Fitting a nanobody to a helical face of a CdiI immunity protein

How do you cover a row of exposed aromatic rings while satisfying the charged groups beside them? That is the problem posed by this site on a CdiI immunity protein domain-containing protein from Streptomyces. Its mostly helical surface mixes tryptophans and phenylalanines, which suit nonpolar partners, with glutamates and arginines, which need water or polar company.

Target sequence: MTAMAVSPATRQLCDAMFPDDEAASVLALLDLYTGAECERVHQAVIRLSGGRLGRLRIWLDEAKRNPETVLWFGESPSDVSQDTHTFGVEFINGFLDRHLDTPAEPTGE

Starting nanobody sequence: QVKLQQSGGGLVQPGGSLRLSCAASESISSFLRYGWYRQAPGNQRELVATIFASGLIAYADSVKGRFTISRDNAKNTVYLQMNNLEPGDTAVYYCNLGRMEGGRPSPEYWGQGTQVTVSS

Folding the sequences together gives this model.
Amino acid sequence: MTAMAVSPATRQLCDAMFPDDEAASVLALLDLYTGAECERVHQAVIRLSGGRLGRLRIWLDEAKRNPETVLWFGESPSDVSQDTHTFGVEFINGFLDRHLDTPAEPTGE
Amino acid sequence: QVKLQQSGGGLVQPGGSLRLSCAASESISSFLRYGWYRQAPGNQRELVATIFASGLIAYADSVKGRFTISRDNAKNTVYLQMNNLEPGDTAVYYCNLGRMEGGRPSPEYWGQGTQVTVSS
Repeated sequence: MTAMAVSPATRQLCDAMFPDDEAASVLALLDLYTGAECERVHQAVIRLSGGRLGRLRIWLDEAKRNPETVLWFGESPSDVSQDTHTFGVEFINGFLDRHLDTPAEPTGE
Repeated sequence: QVKLQQSGGGLVQPGGSLRLSCAASESISSFLRYGWYRQAPGNQRELVATIFASGLIAYADSVKGRFTISRDNAKNTVYLQMNNLEPGDTAVYYCNLGRMEGGRPSPEYWGQGTQVTVSS
């Protein structure tokens, strides 16, 4: 089955965040979520992924469980700091790394 | 507008325990994320523990195994149980809740802060 078409805005965000040679993989992963507010959710998980495919999958799995959580983290309110965004990426990825027997990586980059 | 009232802090010896409470003025079941942050003098605020509405719970590496976040929807309260406290845990602790309002992310709600001091 071919990947579903994404809007020009979503494709632009993918191109900004991921290398060109990962484009097909990104589009295939986005098809894991086809629920409510689909384009909104896709854009939010791309932002939360920080351009890493493994983290994109993690956030798409959270979107299946609760898309509103992903939207809340990925669509920072216009009048608040980005502390919540940083938290979501670091804590989700750190938690899954520890539970998937993957070595934890330093958070200071 | 949700109000968060914190309690349970104080002075404790190393190895001791404290339980922080964060009572909301309305039901907490509508929130998507429940968190505890801390800030020591001269440092940036850091996230300590969080619960997502999905049931996912995460801890900072520095507190894993010693701290437990929980919530009690009947009391509209979020807790942080802190065991085996160390001097490095000395900080002002803040609870923080987030939800969607009107289909959009709301600003975060913050408690007033609770001092925790661990001194030998």

Residues are numbered sequentially along each chain, without an antibody numbering scheme. Substitutions are always in the nanobody, and each trial modifies the running best, initially the starting design. All structures and binding effects here are computed, not measured, and may be mistaken.

1. Q: What does A53Q+I57M+M100R do? In CDR2, Ala53 grazes target Asn66 and Ile57 grazes target Phe95, while Met100 in CDR3 rests against target Glu68 and Trp72. A: The combination is predicted to impair binding, so the starting design stays. No reliable bound structure emerges. Arginine might seem a natural partner for the glutamate, but its charge may be a poor replacement for methionine's nonpolar contact.

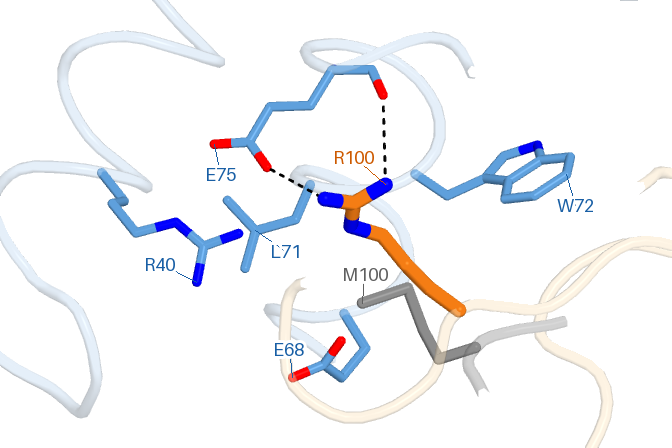
M100R near target Glu68, Leu71 and Trp72, with the old side chain gray, the new one orange and target residues blue. Only one of the repeated predictions is pictured each time, with dashes for its possible hydrogen bonds; the text follows the consensus of the predictions, so the two can differ.

2. Q: How does R99Y+E108N fare? Both CDR3 residues meet target Trp72, Arg99 through a backbone hydrogen bond and Glu108 through packing. A: This pair is expected to hurt badly and is dropped. The variant cannot be placed confidently on the target. A backbone bond can in principle survive a side-chain swap, so altered loop shape is one possible explanation.

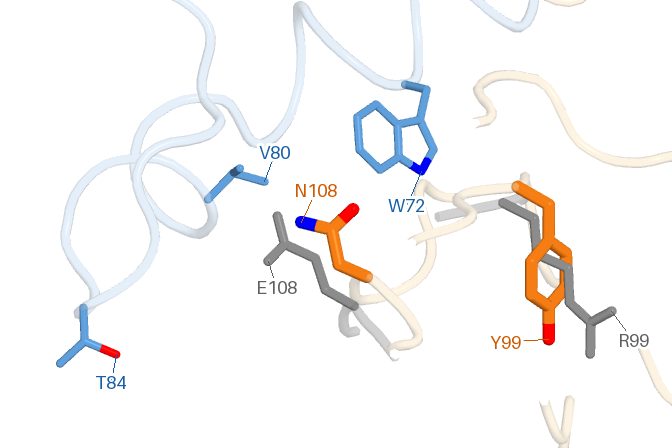
R99Y and E108N with target Trp72, Val80 and Thr84.

3. Q: What happens when CDR1 is trimmed with L32V+R33G? Leu32 lies against target Glu68 and Thr69, and Arg33 against target Trp72 and Phe73. A: Binding is predicted to improve, making this the running best. Val32 keeps leucine's partners and adds target Trp72 and a backbone hydrogen bond to target Thr69. Gly33 has no lasting contact, but Met100 now reaches target Leu71. Less bulk may let the loops settle closer, though neither substitution can be credited separately.

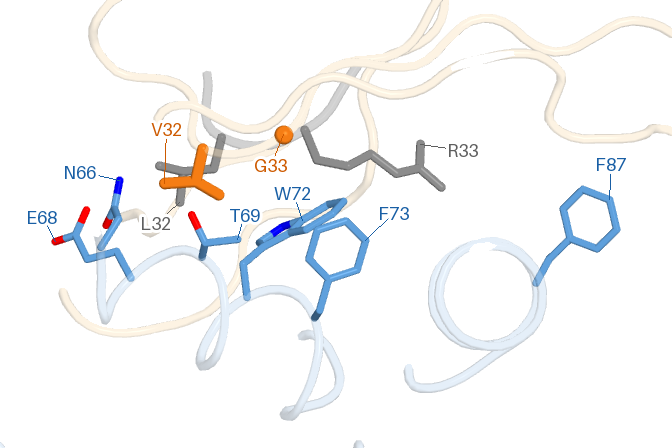
L32V and R33G with target Glu68, Thr69, Trp72 and Phe73.

4. Q: What about V32H+A58F+E108M? Val32 holds its new contacts, and Ala58 meets target Phe95. In the running best, Glu108 touches target Trp72 and hydrogen-bonds to target Thr84 and the backbone of His85. A: The set is predicted to be tolerated, with no clear gain, and is not kept. His32 preserves the packing but loses the backbone bond, Met108 gives up glutamate's hydrogen bonds, and Phe58 adds target Ile92. Extra nonpolar contact may offset the polar losses.

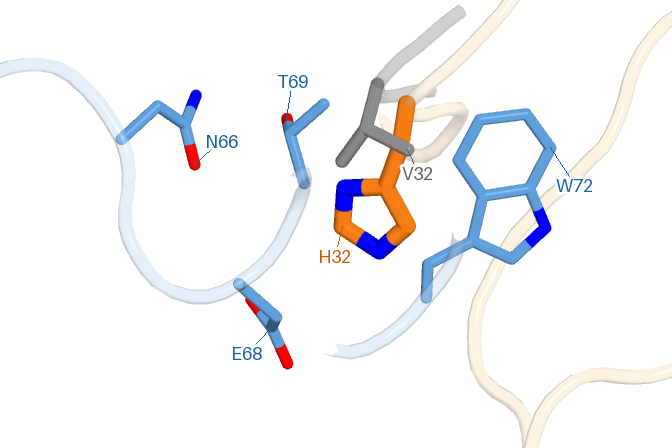
V32H beside target Glu68, Thr69 and Trp72.

5. Q: How does CDR3 take R99A+G103Y+P105Q? Arg99 now only brushes target Trp72, Pro105 sits against that ring, and the backbone of Gly103 hydrogen-bonds to target Arg40. A: The result is computed to be strongly unfavorable and is discarded. Its binding geometry is uncertain. Glycine permits unusual backbone angles and proline restricts them, so replacing both could reshape the loop.

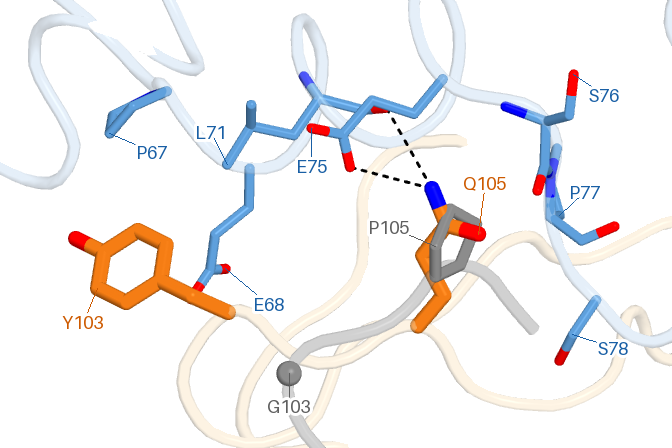
G103Y and P105Q near target Glu68, Leu71, Glu75 and Pro77.

6. Q: What follows from V32L+M100F+P107D? Val32 and Met100 both touch target Glu68 and Trp72, with Val32 also bonded to target Thr69 and Met100 against target Leu71. Pro107 has no persistent target contact. A: This variant is predicted to bind much worse and is set aside, with no trustworthy pose. Larger side chains could crowd the shared patch, or losing proline could loosen CDR3.

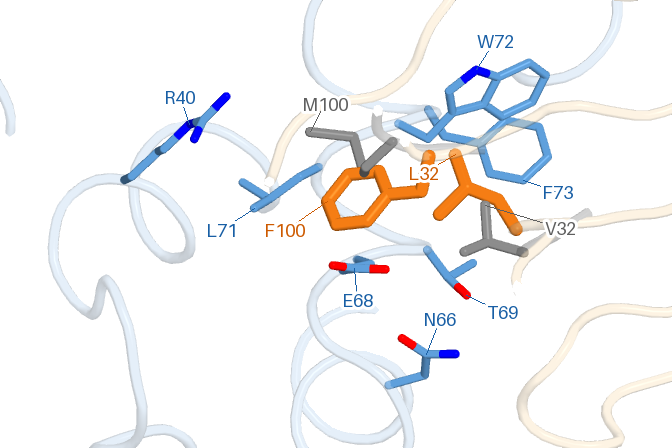
V32L and M100F overlaid on the earlier design's pose, near target Glu68, Thr69, Leu71 and Trp72.

7. Q: What is the effect of I57V+S106L? Ile57 skims target Phe95, and Ser106 makes a backbone hydrogen bond to target Trp72. A: The pair is expected to hurt, leaving the running best unchanged. Both contacts survive, and Arg99 gains a backbone bond to target Trp72, but Glu108 loses its bond to target Thr84. Leucine may nudge the loop, although these contacts do not clearly explain the decline.

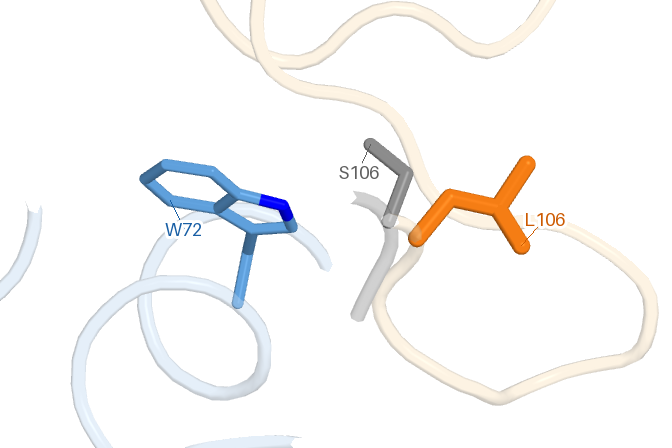
S106L next to target Trp72.

8. Q: What does V32L+M100F do with Pro107 left in place? As before, Val32 meets target Glu68, Thr69 and Trp72, and Met100 meets target Glu68, Leu71 and Trp72. A: It is predicted to be severely damaging and is rejected, again without a dependable pose. The loss in trial 6 therefore does not require P107D. Since the starting design accommodates Leu32, albeit beside Arg33, suspicion leans toward the rigid ring of Phe100.

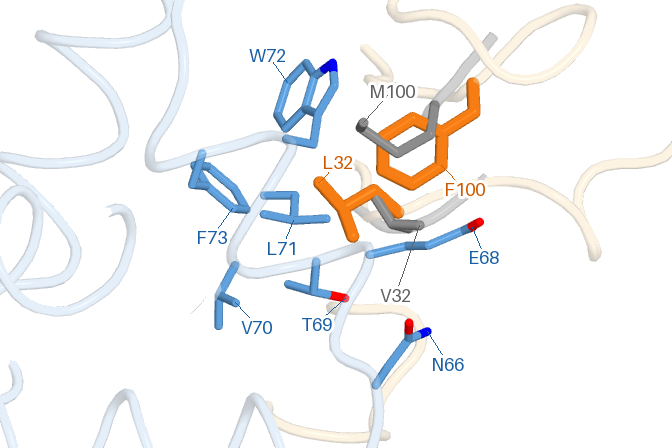
V32L and M100F superimposed on the earlier design's pose, with target Glu68, Thr69, Leu71, Trp72 and Phe73.

9. Q: Where does S54P+M100Y lead? Ser54 in CDR2 hydrogen-bonds to target Glu62 and leans on target Arg65, while Met100 covers target Glu68, Leu71 and Trp72. A: Binding is predicted to be sharply impaired, so neither substitution stays. No convincing complex is obtained. Proline has no hydroxyl or backbone NH to offer the glutamate, and tyrosine may fit poorly where flexible methionine lay. Either could be responsible.

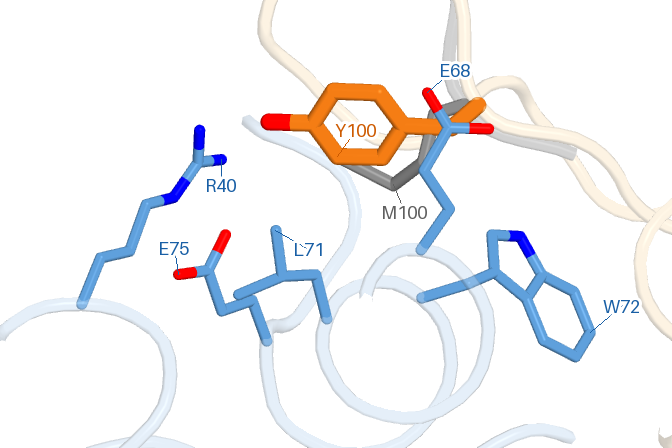
M100Y laid onto the earlier design's pose, near target Glu68, Leu71 and Trp72.

10. Q: How does CDR2 respond to F52I+S54T+Y59L? Phe52 spans target Trp59, Glu62, Thr69, Phe73 and Ile92, and Ser54 bonds to target Glu62. Tyr59 lightly touches target Phe91, Phe95 and Arg98. A: The change is computed to be roughly neutral and is not adopted. Ile52 loses target Trp59 and Ile92, Thr54 keeps the hydrogen bond and adds packing against the glutamate, and Leu59 remains peripheral. Leu56 gains target Leu96, and Arg99 a backbone bond to target Trp72, which may compensate for the missing ring.

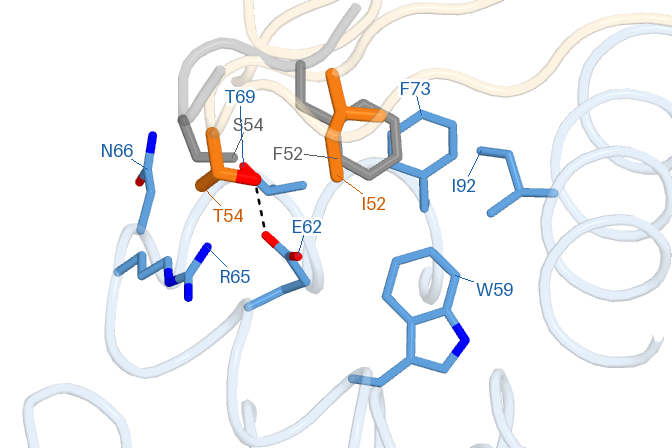
F52I and S54T among target Trp59, Glu62, Arg65, Phe73 and Ile92.

11. Q: What comes of G33V+S106G+E108P? Gly33 makes no sustained contact, and Ser106 bonds through its backbone to target Trp72. Glu108 touches that ring and hydrogen-bonds to target Thr84 and His85. A: The trio is predicted to be advantageous and becomes the running best. Val33 settles against target Trp72 and Phe73, Gly106 keeps the backbone bond, and Pro108 merely grazes target Trp72 and Val80. Covering the rings with a compact nonpolar group plausibly outweighs the lost hydrogen bonds, though the CDR3 substitutions may also help by changing loop shape.

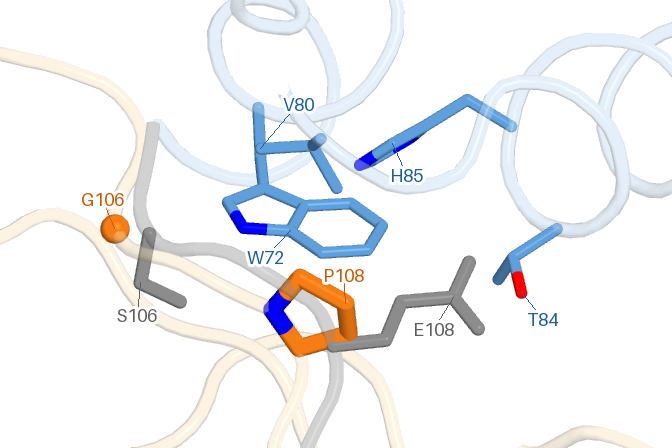
S106G and E108P with target Trp72, Val80, Thr84 and His85.

12. Q: What does M100K+P105Y+G106L do around target Trp72? Met100 and Pro105 both touch it, and Gly106 bonds to it through the backbone. Met100 also meets target Glu68 and Leu71, and Pro105 target Glu75. A: These substitutions are expected to hurt greatly and are dropped. The placement is too uncertain to read contacts. A positive charge at 100 and leucine at 106 each accompanied earlier predicted losses, making both suspects without clearing Tyr105.

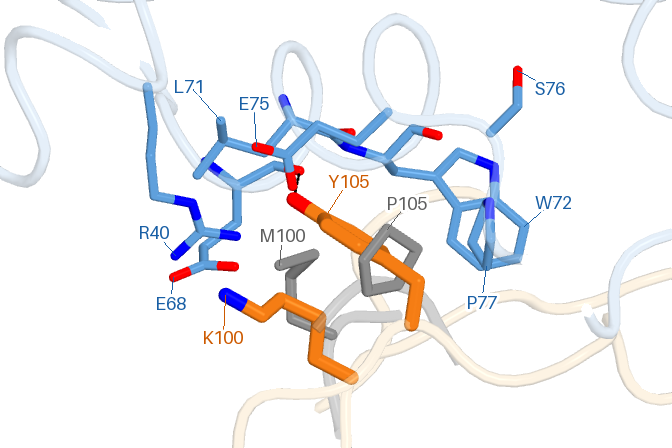
M100K and P105Y near target Glu68, Leu71, Trp72 and Glu75.

13. Q: How does A58M+P105T compare? Ala58 rests on target Phe95, and Pro105 on target Trp72 and Glu75. A: Predicted binding hardly changes, and the running best stands. Met58 extends to target Phe91 and Ile92. Thr105 touches target Trp72 and Pro77 and hydrogen-bonds to the backbone of target Leu71, while Val32 loses its bond to target Thr69. Gains in one loop may be paid for in another.

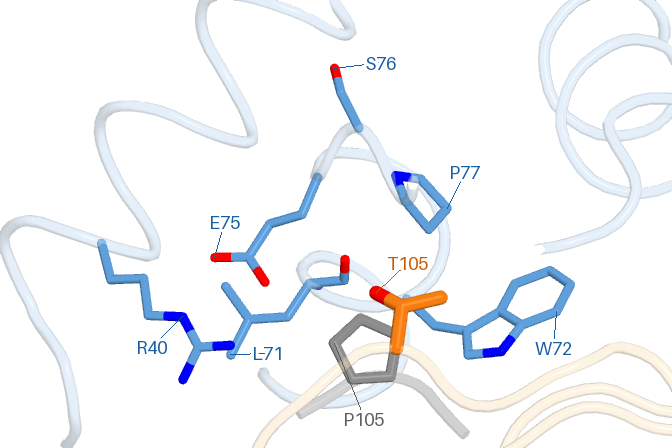
P105T with target Leu71, Trp72, Glu75 and Pro77.

14. Q: And I57V+Y59G+P105S? Ile57 now brushes target His99, Tyr59 brushes target Phe91 and Phe95, and Pro105 meets target Trp72 and Glu75. A: All three together are predicted to be tolerated, but bring no advantage and are not retained. Val57 and Gly59 make only glancing contacts. Ser105 touches target Trp72 and Pro77 and bonds to the tryptophan's backbone, while Val32 again loses its bond. Tolerance of Val57 here suggests that Leu106 was the liability in trial 7.

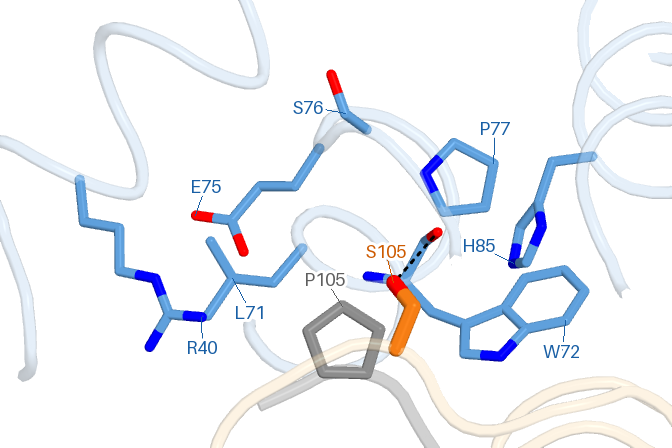
P105S beside target Trp72, Glu75 and Pro77.

15. Q: What happens with V32M+F52Y+Y59V? Val32 touches target Glu68 and Trp72 and bonds to target Thr69. Phe52 lies among target Trp59, Glu62, Thr69, Phe73 and Ile92, and Tyr59 skims target Phe91 and Phe95. A: The combination is computed to be highly unfavorable and is discarded. Met32 loses target Trp72 and the backbone bond, Tyr52 keeps phenylalanine's partners, and Val59 just reaches target Phe95. Losing that bond was tolerated before, so the missing tryptophan contact or a partly buried tyrosine hydroxyl is a likelier cause.

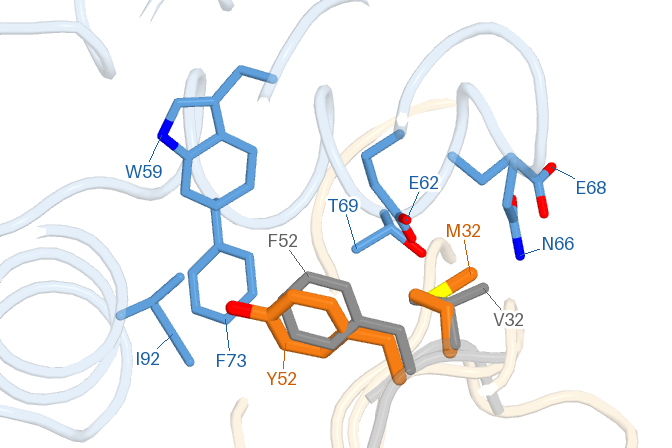
V32M and F52Y with target Trp59, Glu62, Glu68, Thr69, Phe73 and Ile92.

16. Q: What does T50A+G98E+R99N bring? Thr50 sits against target Ile92, while Gly98 and Arg99 lie at the fringe of target Trp72. A: The nanobody is predicted to bind far worse, so the set is rejected. No credible pose is found. Alanine could leave a gap by the isoleucine, and glutamate could force charge and bulk into the base of CDR3.

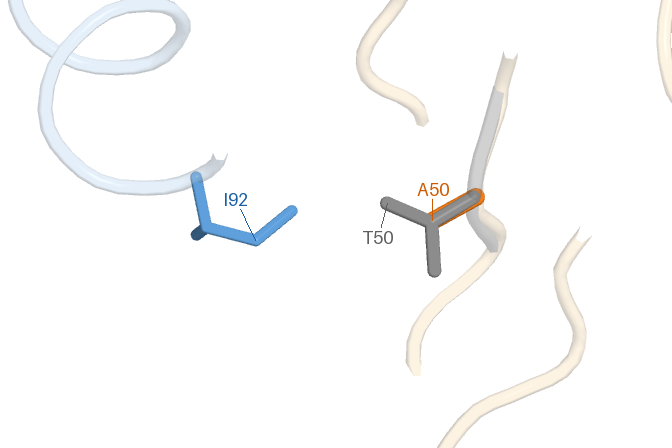
T50A overlaid on the earlier design's pose, next to target Ile92.

17. Q: How does V32Y+L56V+G103S turn out? Val32 meets target Glu68, Thr69 and Trp72, Leu56 touches target Leu96, and the Gly103 backbone bonds to target Arg40. A: It is predicted to be very damaging and is not kept. The bound arrangement is unresolved. Tyrosine may be too large at 32 even though histidine was tolerated, valine may fall short of the target leucine, or the loop may need glycine at 103.

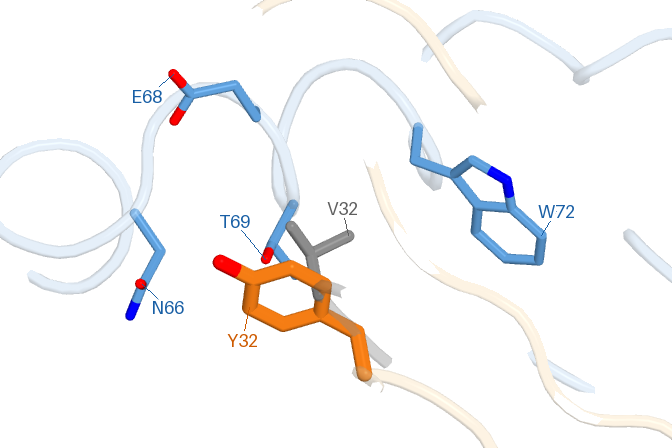
V32Y near target Asn66, Glu68, Thr69 and Trp72.

The overall best is the design from trial 11, which differs from the start by L32V+R33V+S106G+E108P. It is predicted to bind far better than the starting nanobody, with moderate confidence in the modelled interface.

Final nanobody sequence: QVKLQQSGGGLVQPGGSLRLSCAASESISSFVVYGWYRQAPGNQRELVATIFASGLIAYADSVKGRFTISRDNAKNTVYLQMNNLEPGDTAVYYCNLGRMEGGRPGPPYWGQGTQVTVSS

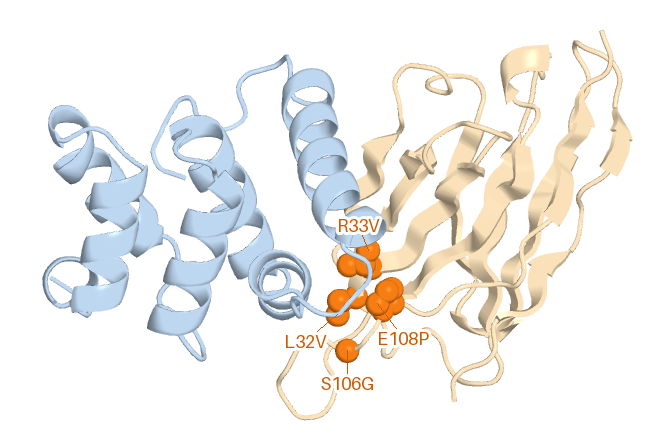
The final complex, with the target pale blue, the nanobody pale orange and side chains that differ from the start as orange spheres.

So what does this target want? The predictions favor compact nonpolar side chains around its Trp72 and Phe73, supplied by nanobody Val32 and Val33, with flexible Met100 across target Glu68, Leu71 and Trp72. In CDR3 they favor Gly103 and Gly106, whose backbones bond to target Arg40 and Trp72. Position 105 accepts proline, serine or threonine, and the hydrogen bonds of Glu108 appear dispensable.

In CDR2, the predictions favor a nonpolar residue at 52, phenylalanine or possibly isoleucine, and a small hydroxyl at 54 for target Glu62. Nanobody Leu47, Thr50, Leu56, Ala58 and Ala60 cover target Phe91, Ile92, Phe95 and Leu96, while Asp61 forms a salt bridge with target Arg98. Positions 57 to 59 seem permissive.

The substitutions to avoid are positive or aromatic residues at 100, methionine or tyrosine at 32, tyrosine at 52, proline at 54, leucine at 106, and replacements of Gly98, Arg99 or Gly103. Each was tried only in combination, so these are patterns in the predictions and not individual verdicts.